Student: The target is an OmpR/PhoB-type domain from an Actinomycetota protein, and the binder is an antibody Fv.

Target sequence: MIVGEHKKMSSTTSGLSPQEHAVYSVLETHKGRVVSRYNLVREAQLTELSDRRCDALISAIRGHLGSDRIVTVRRRGWMLTD

Starting heavy and light sequences: VH: QVQLQQSGPELVRPGASVKMSCKASGYTSTSFNIHWVKQRPGQALEWIGMIFSSARLTTLNQKFRGKATLNVDKSSNTAYMQLSSLTSEDSAVYYCARGVIGFRYWGQGTTLTVSS VL: DIQMTQSPASLSASVGETVTITCRASENVDDNLTWYQQKQGKSPQLLVYNIYTLAEGVPSRFSGSGSGTQFSLKINSLQPEDFGGYFCQHLWSSPITFGGGTKLEVK

Structure prediction before any mutation:
């Protein structure tokens, strides 16, 4: 957990695995916009993983960020919010 | 095809800092990830951490907090790692690598020698 | 942290023999188990990912097996170019950790 309000040159210590980090980075790039499963997997370079693994990665990221930071848009995909 | 080119070998004194680079080429995505890995003879490889260029997010191995700082320059597609307060324990070959299912691409390694 | 225990640390074999290297994770890593080859003085090269999947260009004499915490890399009919170092890796959680390595030497 990062405490305080000062900024660093880069963000630190999210605790995400490499695959979780890849998914999060795609969502962050498109923050505020819905990213489809197809585009998420393609942009994160995870096309070799199953749909079930993709859902598991989203769930794990929610565990790190809090459940309200990623919105599931039914039949559309996911969106990272502030 | 992705290629990772690392900066050359470094010989430094204890207590100094060093900054090494990893330039990615052949990249077609708007984002890239770079991991840093330490290799000492007779020991297992150690993952130092990773950074994603698009989000500037860094995850560090707890063992390297305060030792390693990771950065990226998106304009040159170059990742950097700075190691501070160097001791002989920091002498190693350092690799950058890319991948999230496995490390598919590796740089050639940067040899760091910390010597009094 | 998940510890990866690799065995044996060194192994001598002749061309044409079949060898098996094992890797044990201290916790379940699901299918996030990867194998690398590293020749002396060179960068590691990806061999197998997701336990079973051969990386592009890797000969079919290599195979991975296992599940959960217990994994193996098998090399059938060793060729001269197969001698060198091998190590496993998990990518299940942070931090990523590696096995201690196996040095495969010609007998």
């Amino acid at each position: 957990m990062i405490v305080g309000e000062h900024k660093k040159m880069s963000s630190t210590t999210s605790g995400l695995s490499p695959q979780e980090h890849a998914v999060y980075s795609v969502l962050e790039t498109h923050k505020g916009r819905v990213v489809s499963r197809y585009n998420l997997v393609r942009e994160a370079q995870l096309t070799e993983l199953s749909d079930r693994r993709c859902d598991a990665l989203i769930s794990a990221i929610r565990g790190h960020l809090g459940s309200d930071r990623i919105v599931t848009v039914r039949r559309r995909g996911w969106m990272l919010t502030d | 095809q992705v290629q990772l080119q690392q900066s050359g070998p470094e010989l430094v004194r204890p207590g100094a800092s060093v900054k090494m680079s990893c330039k990615a080429s052949g990249y077609t995505s708007t984002s890239f990830n770079i991991h840093w890995v330490k290799q000492r003879p007779g020991q297992a490889l150690e993952w130092i951490g990773m950074i994603f260029s698009s989000a500037r997010l860094t995850t560090l191995n707890q063992k390297f907090r305060g030792k390693a700082t990771l950065n990226v320059d998106k304009s040159s597609n170059t990742a950097y790692m700075q190691l501070s307060s160097l001791t002989s324990e920091d002498s190693a070959v350092y690799y950058c690598a890319r991948g999230v299912i496995g490390f598919r691409y590796w740089g050639q390694g940067t040899t760091l020698t910390v010597s009094s | 942290d998940i510890q990866m225990t690799q065995s044996p640390a060194s192994l001598s074999a002749s061309v044409g023999e079949t060898v098996t290297i094992t890797c044990r994770a201290s916790e379940n890593v699901d299918d996030n188990l990867t194998w690398y080859q590293q020749k002396q003085g060179k960068s590691p090269q990806l061999l197998v990912y997701n336990i079973y999947t051969l990386a592009e260009g890797v000969p079919s004499r290599f195979s991975g097996s296992g599940s959960g915490t217990q994994f193996s890399l098998k090399i059938n009919s060793l060729q001269p170019e197969d001698f060198g170092g091998y190590f496993c890796q998990h990518l299940w959680s942070s931090p990523i950790t590696f096995g201690g390595g196996t040095k495969l030497e010609v007998k």

What is the site like?

Tutor: It spans helices and adjoining loops, mixing polar, charged and hydrophobic side chains. All structures and binding outcomes here are computed, not measured. Numbering is sequential along each chain, and each candidate is compared with the reference, the best design so far. The starting design has no reliable pose.

Student: Would heavy S29→V + heavy R56→L hurt the binder's grip on the target?

Tutor: Yes, it is predicted to weaken binding. These mutations replace polar side chains in CDR-H1 and CDR-H2 with hydrophobic ones. Neither design docks convincingly, so contacts cannot explain the drop.

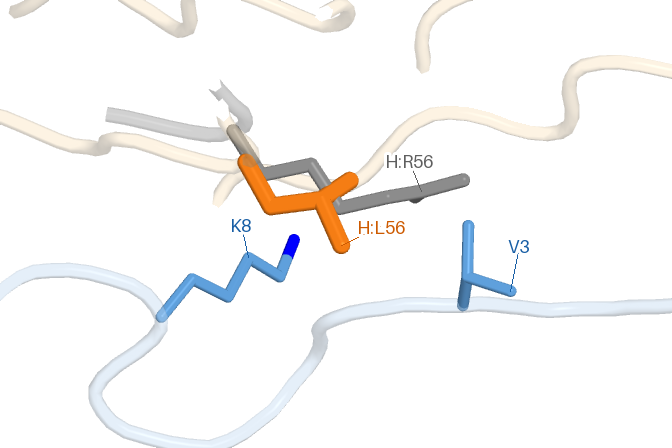
Heavy R56→L with target V3 and K8; in close-ups the old side chain is gray, the new one orange and target residues blue. These views use one predicted model apiece and draw its polar contacts as dashes; only those that persist from model to model count as bonds in the text.

Student: Does heavy L57→E + light W92→Y give better affinity than the reference has?

Tutor: No, predicted affinity is about equal. Heavy E57 in CDR-H2 rests against target Y24, and light Y92 in CDR-L3 grazes target S17, but there are no dependable earlier contacts for comparison. The starting design remains the reference.

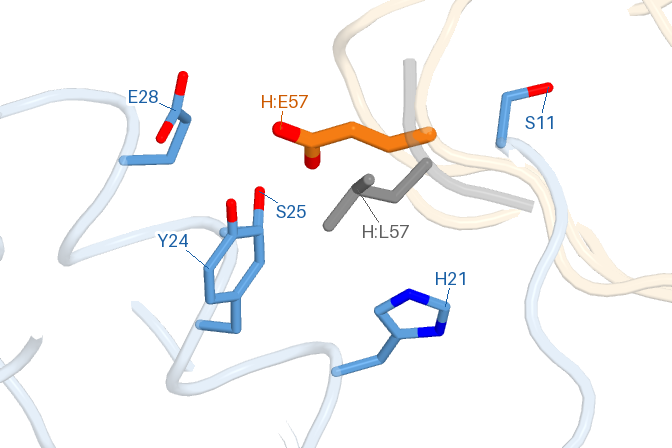
Heavy L57→E with target H21, Y24, S25 and E28.

Student: How would you sort heavy G102→A + light D30→E: stronger binder, weaker binder, or no change?

Tutor: A stronger binder in the predictions, and the new reference. A pose now emerges, yet neither heavy A102 in CDR-H3 nor light E30 in CDR-L1 touches the target steadily. Replacing glycine may stiffen the loop, but the contacts give no explanation, and neither mutation can be credited alone.

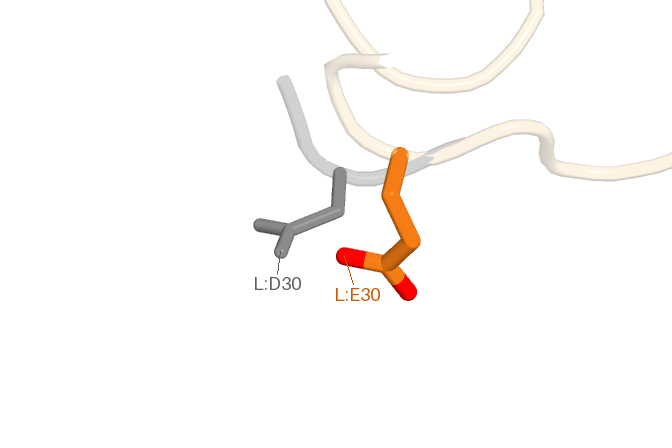
Light D30→E, with no target residue close enough to be drawn.

Student: Would heavy T59→Y hurt the grip?

Tutor: Yes, predicted binding is far weaker. Heavy T59 in CDR-H2 lies against target S14 and hydrogen-bonds to target H21; with tyrosine, the pose becomes unreliable. Both carry a hydroxyl, but tyrosine holds it at the end of a bulky ring that probably cannot fit here.

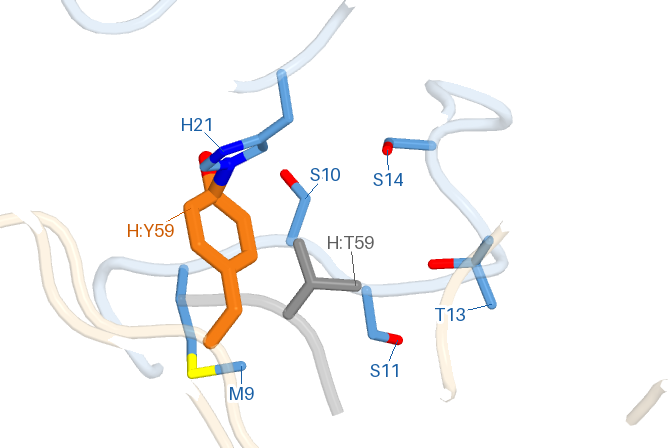
Heavy T59→Y with target M9, T13, S14 and H21.

Student: Does heavy F32→Y + heavy T59→Y improve on the reference's affinity?

Tutor: No, predicted affinity is far poorer, again without a credible pose. Heavy F32 in CDR-H1 has no lasting target contact to lose. The tyrosine at heavy 59 is damaging enough alone, and adding a hydroxyl at heavy 32 does not rescue it.

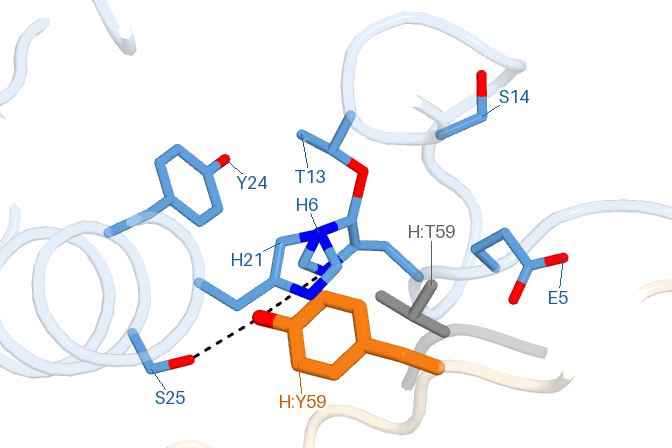
Heavy T59→Y with target T13, S14, H21 and Y24.

Student: Where does heavy L57→F + light S94→R fall: stronger, weaker or unchanged?

Tutor: Much weaker by prediction. In the reference, heavy L57 leans on target Y24, and light S94 in CDR-L3 hydrogen-bonds to the backbone of target S14. The candidate has no trustworthy pose. Both replacements are larger, so crowding is plausible, though either could be responsible.

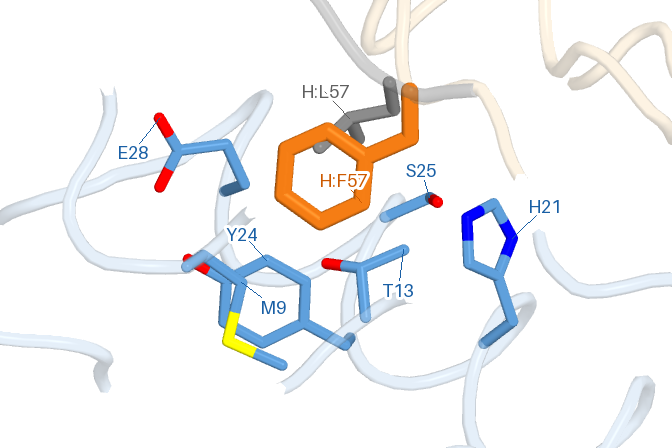
Heavy L57→F, laid onto the earlier design's pose, with target H21, Y24, S25 and E28.

Student: Would heavy R98→E loosen the binder's hold?

Tutor: No, it is predicted to improve it, and it becomes the reference. At the base of CDR-H3, arginine and glutamate both hydrogen-bond to target Q45, whose amide can donate or accept. The gains appear in CDR-H2: heavy S54 hydrogen-bonds to target T29, and heavy A55 settles against target S25 and E28. The shorter, oppositely charged side chain may let the Fv seat better.

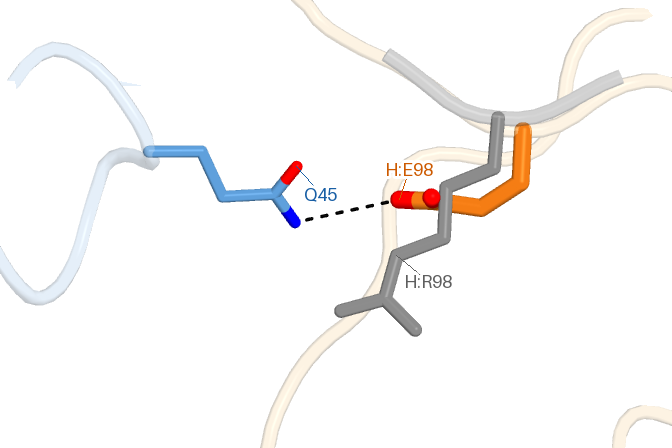
Heavy R98→E with target Q45.

Student: Does heavy I51→S + light S94→N give better affinity?

Tutor: No, poorer predicted affinity. Heavy 51 in CDR-H2 loses its faint touch on target H21. Light 94, which now lies against target G15 as serine, hydrogen-bonds to the backbone of target S14 and L16 as asparagine. However, heavy E98 and V100 let go of target Q45, and heavy A55 leaves target E28. Those losses may outweigh the new bonds.

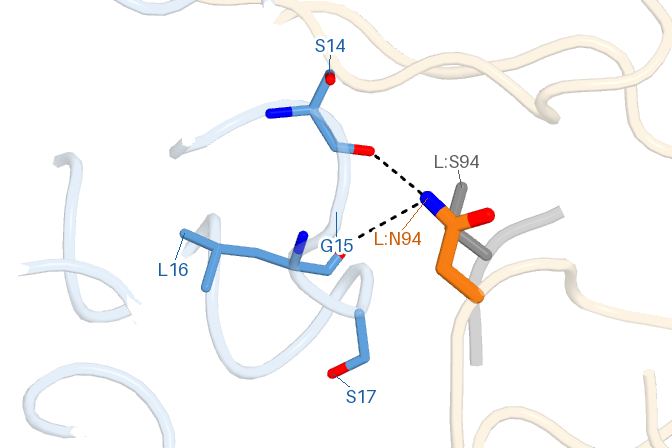
Light S94→N with target S14, G15, L16 and S17.

Student: Which bin takes light S93→A: stronger, weaker or no change?

Tutor: No real change is predicted, so the reference stays. Serine at this CDR-L3 position only brushes target S17, and alanine brushes target S17 and P18. The hydroxyl seems to contribute little.

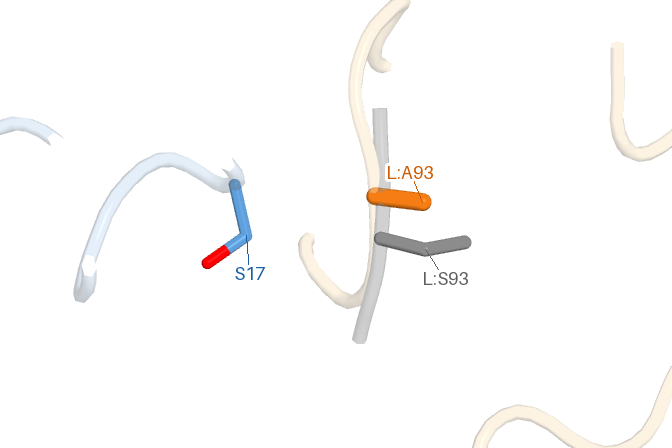
Light S93→A with target S17.

Student: Would heavy I101→Q + light S94→H hurt the grip?

Tutor: Yes, modelled binding weakens. Heavy I101 in CDR-H3 packs against target L46 and E48, whereas the more polar glutamine keeps only L46. Light 94 trades target G15 for P18, and the pose shifts, taking heavy M50 off target P18 and heavy L57 off target H21. Disturbing that packing probably matters, whichever mutation causes it.

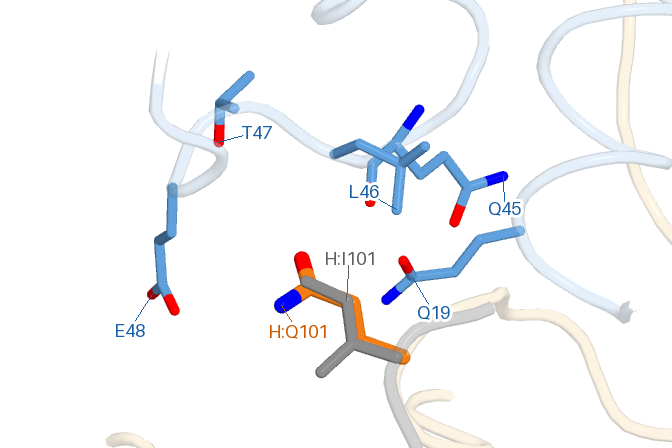
Heavy I101→Q with target Q45, L46 and E48.

Student: Does heavy H35→K + heavy T58→L beat the reference's affinity?

Tutor: No, computed affinity is far poorer, and no dependable pose remains. In the reference, heavy H35 in CDR-H1 sits against target P18, while heavy T58 in CDR-H2 just reaches target H21. Burying lysine's charge beside a proline ring could be costly, but the leucine may share the blame.

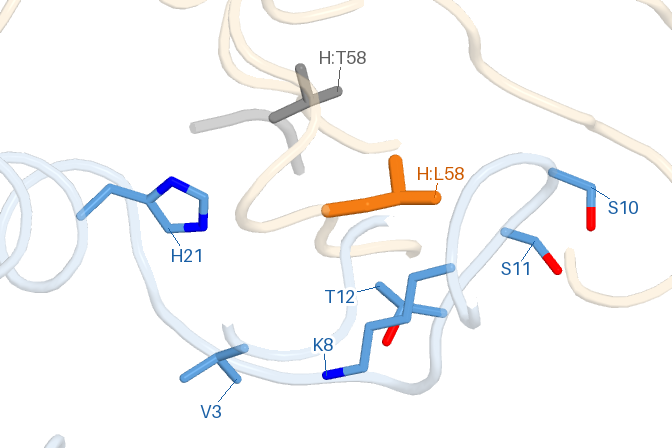
Heavy T58→L with target S10, S11, T12 and H21.

Student: Is heavy F52→I + heavy L57→F stronger, weaker or unchanged?

Tutor: Weaker, the predictions say. Isoleucine at heavy 52 in CDR-H2 still covers target H21, A22 and S25. Heavy F57 keeps target H21 and Y24 and adds M9, but loses the backbone hydrogen bond to H21. The pose shifts, adding packing on target E48, L49 and R53 while breaking the bonds from heavy S54 to target T29 and heavy E98 to target Q45. Extra packing apparently fails to make up for them.

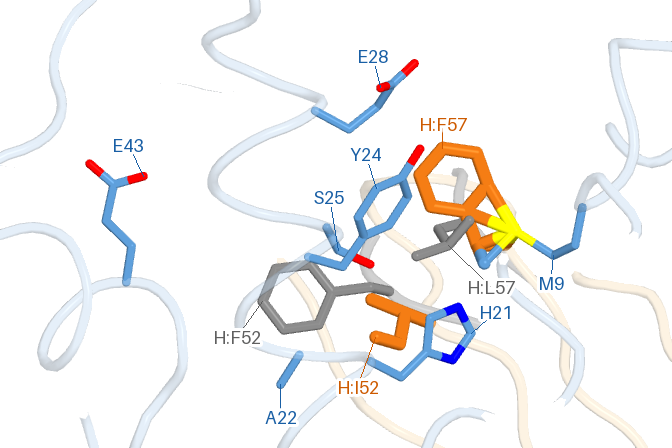
Heavy F52→I + heavy L57→F with target M9, H21, A22, Y24 and S25.

Student: Would light N50→H + light S93→G cost the binder any grip?

Tutor: No, binding is expected to hold steady, and the reference is kept. Light 50 in CDR-L2 gives up a glancing contact with target E48, which heavy I101 also leaves. Light G93 skims target S17 and P18, as alanine does. Both mutated positions look peripheral.

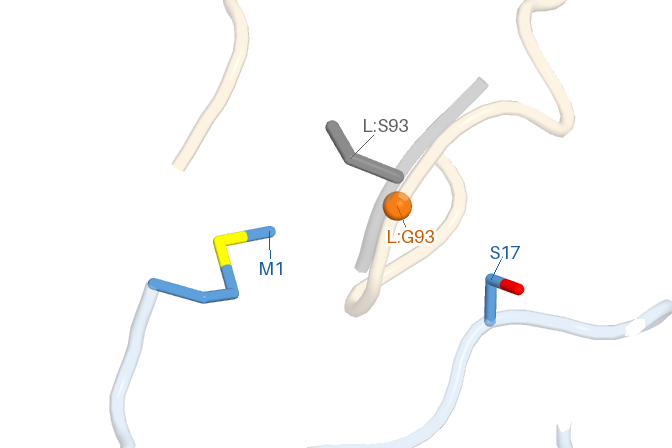
Light S93→G with target M1 and S17.

Student: Does heavy M50→A + heavy A55→V give better affinity?

Tutor: No, predicted affinity is poorer. Heavy M50 in CDR-H2 packs against target P18 and H21, but alanine hardly reaches H21. Heavy V55 keeps target S25 and exchanges E28 for T29. Heavy T59 shifts its hydrogen bond from target H21 to the L16 backbone, and light L91 leaves target P18. A gap beside the proline is a plausible cause, though the valine may contribute.

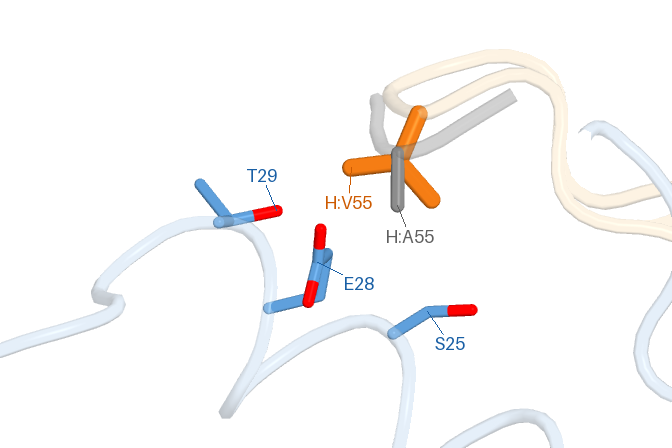
Heavy A55→V with target S25, E28 and T29.

Student: How does heavy A55→S + light W92→F sort: stronger, weaker or no change?

Tutor: A stronger predicted binder, which becomes the reference. Heavy S55 retains alanine's packing on target S25 and E28, adding a hydrogen bond to S25 and, through its own backbone, one to T29. Light 92 still grazes target S17 but no longer R53, and heavy I101 gains target L49. Serine seems suited to this polar patch, although its effect cannot be separated from phenylalanine's.

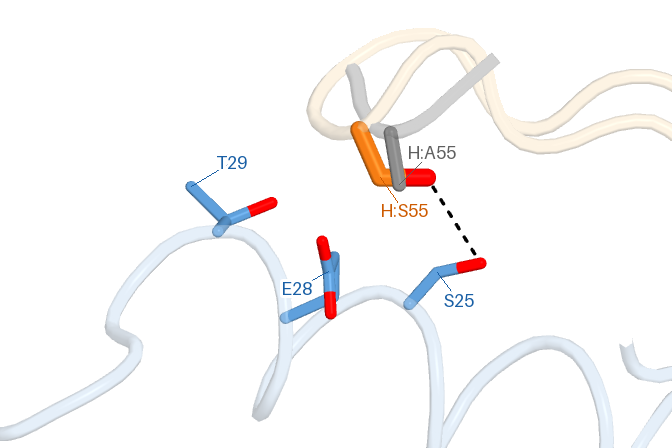
Heavy A55→S with target S25, E28 and T29.

Student: Would heavy S55→N + light I96→L hurt the grip?

Tutor: No, it is predicted to improve it, so both mutations are kept. Heavy N55 hydrogen-bonds to target S25 and E28, giving up the backbone bond to T29 and the packing on E28; its longer amide can donate to the carboxylate. Light 96 in CDR-L3 rests on target P18 either way. Heavy S54 now packs against target T29 and light S94 bonds to the target L16 backbone, while heavy I101 leaves target L49. Either mutation could drive the gain.

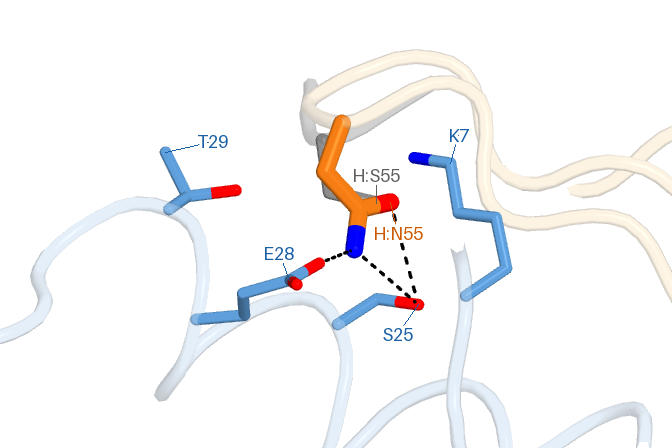
Heavy S55→N with target S25, E28 and T29.

Student: Which design is best overall?

Tutor: That one, predicted to bind far better than the start, with a confidently modelled interface. It carries heavy A55→N + heavy R98→E + heavy G102→A + light D30→E + light W92→F + light I96→L.

Final sequences: VH: QVQLQQSGPELVRPGASVKMSCKASGYTSTSFNIHWVKQRPGQALEWIGMIFSSNRLTTLNQKFRGKATLNVDKSSNTAYMQLSSLTSEDSAVYYCAEGVIAFRYWGQGTTLTVSS VL: DIQMTQSPASLSASVGETVTITCRASENVEDNLTWYQQKQGKSPQLLVYNIYTLAEGVPSRFSGSGSGTQFSLKINSLQPEDFGGYFCQHLFSSPLTFGGGTKLEVK

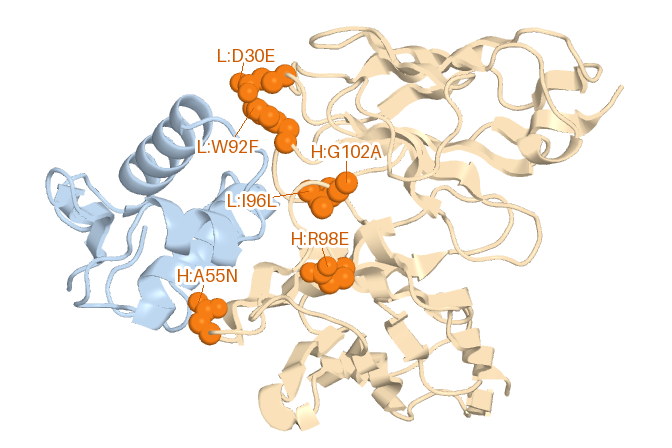
The whole final complex, with the target pale blue, the binder pale orange and side chains that differ from the start as orange spheres.

Student: What does this target want from a binder?

Tutor: The predictions favor uncharged packing around target P18, supplied by heavy H35 and M50 and light L91 and L96. Along that helix, hydrophobic heavy F52 covers target A22, S25 and V26, and heavy L57 covers H21 and Y24. Compact polar side chains provide the hydrogen bonds: heavy T59 to target H21, heavy N55 to target S25 and E28, heavy S54 to target T29, and light S94 to the target L16 backbone.

On the other side, target Q45 takes hydrogen bonds from heavy Y27, E98 and the S31 backbone, while aliphatic heavy V100 and I101 cover target L46. Charges pair up too: heavy R104 with target E48, which also bonds to light Y49, and light D31 with target R53. Many of these positions are never mutated, so their roles rest on the modelled structure.

The clearest thing to avoid is tyrosine at heavy 59. With less certainty, because the mutations come in pairs, the predictions disfavor larger residues at light 94, phenylalanine at heavy 57, lysine at heavy 35, alanine at heavy 50 and glutamine at heavy 101. Light 93 tolerates small substitutes. Overall, they favor mutations that preserve the packing on target P18 and H21 and the hydrogen bonding to target Q45.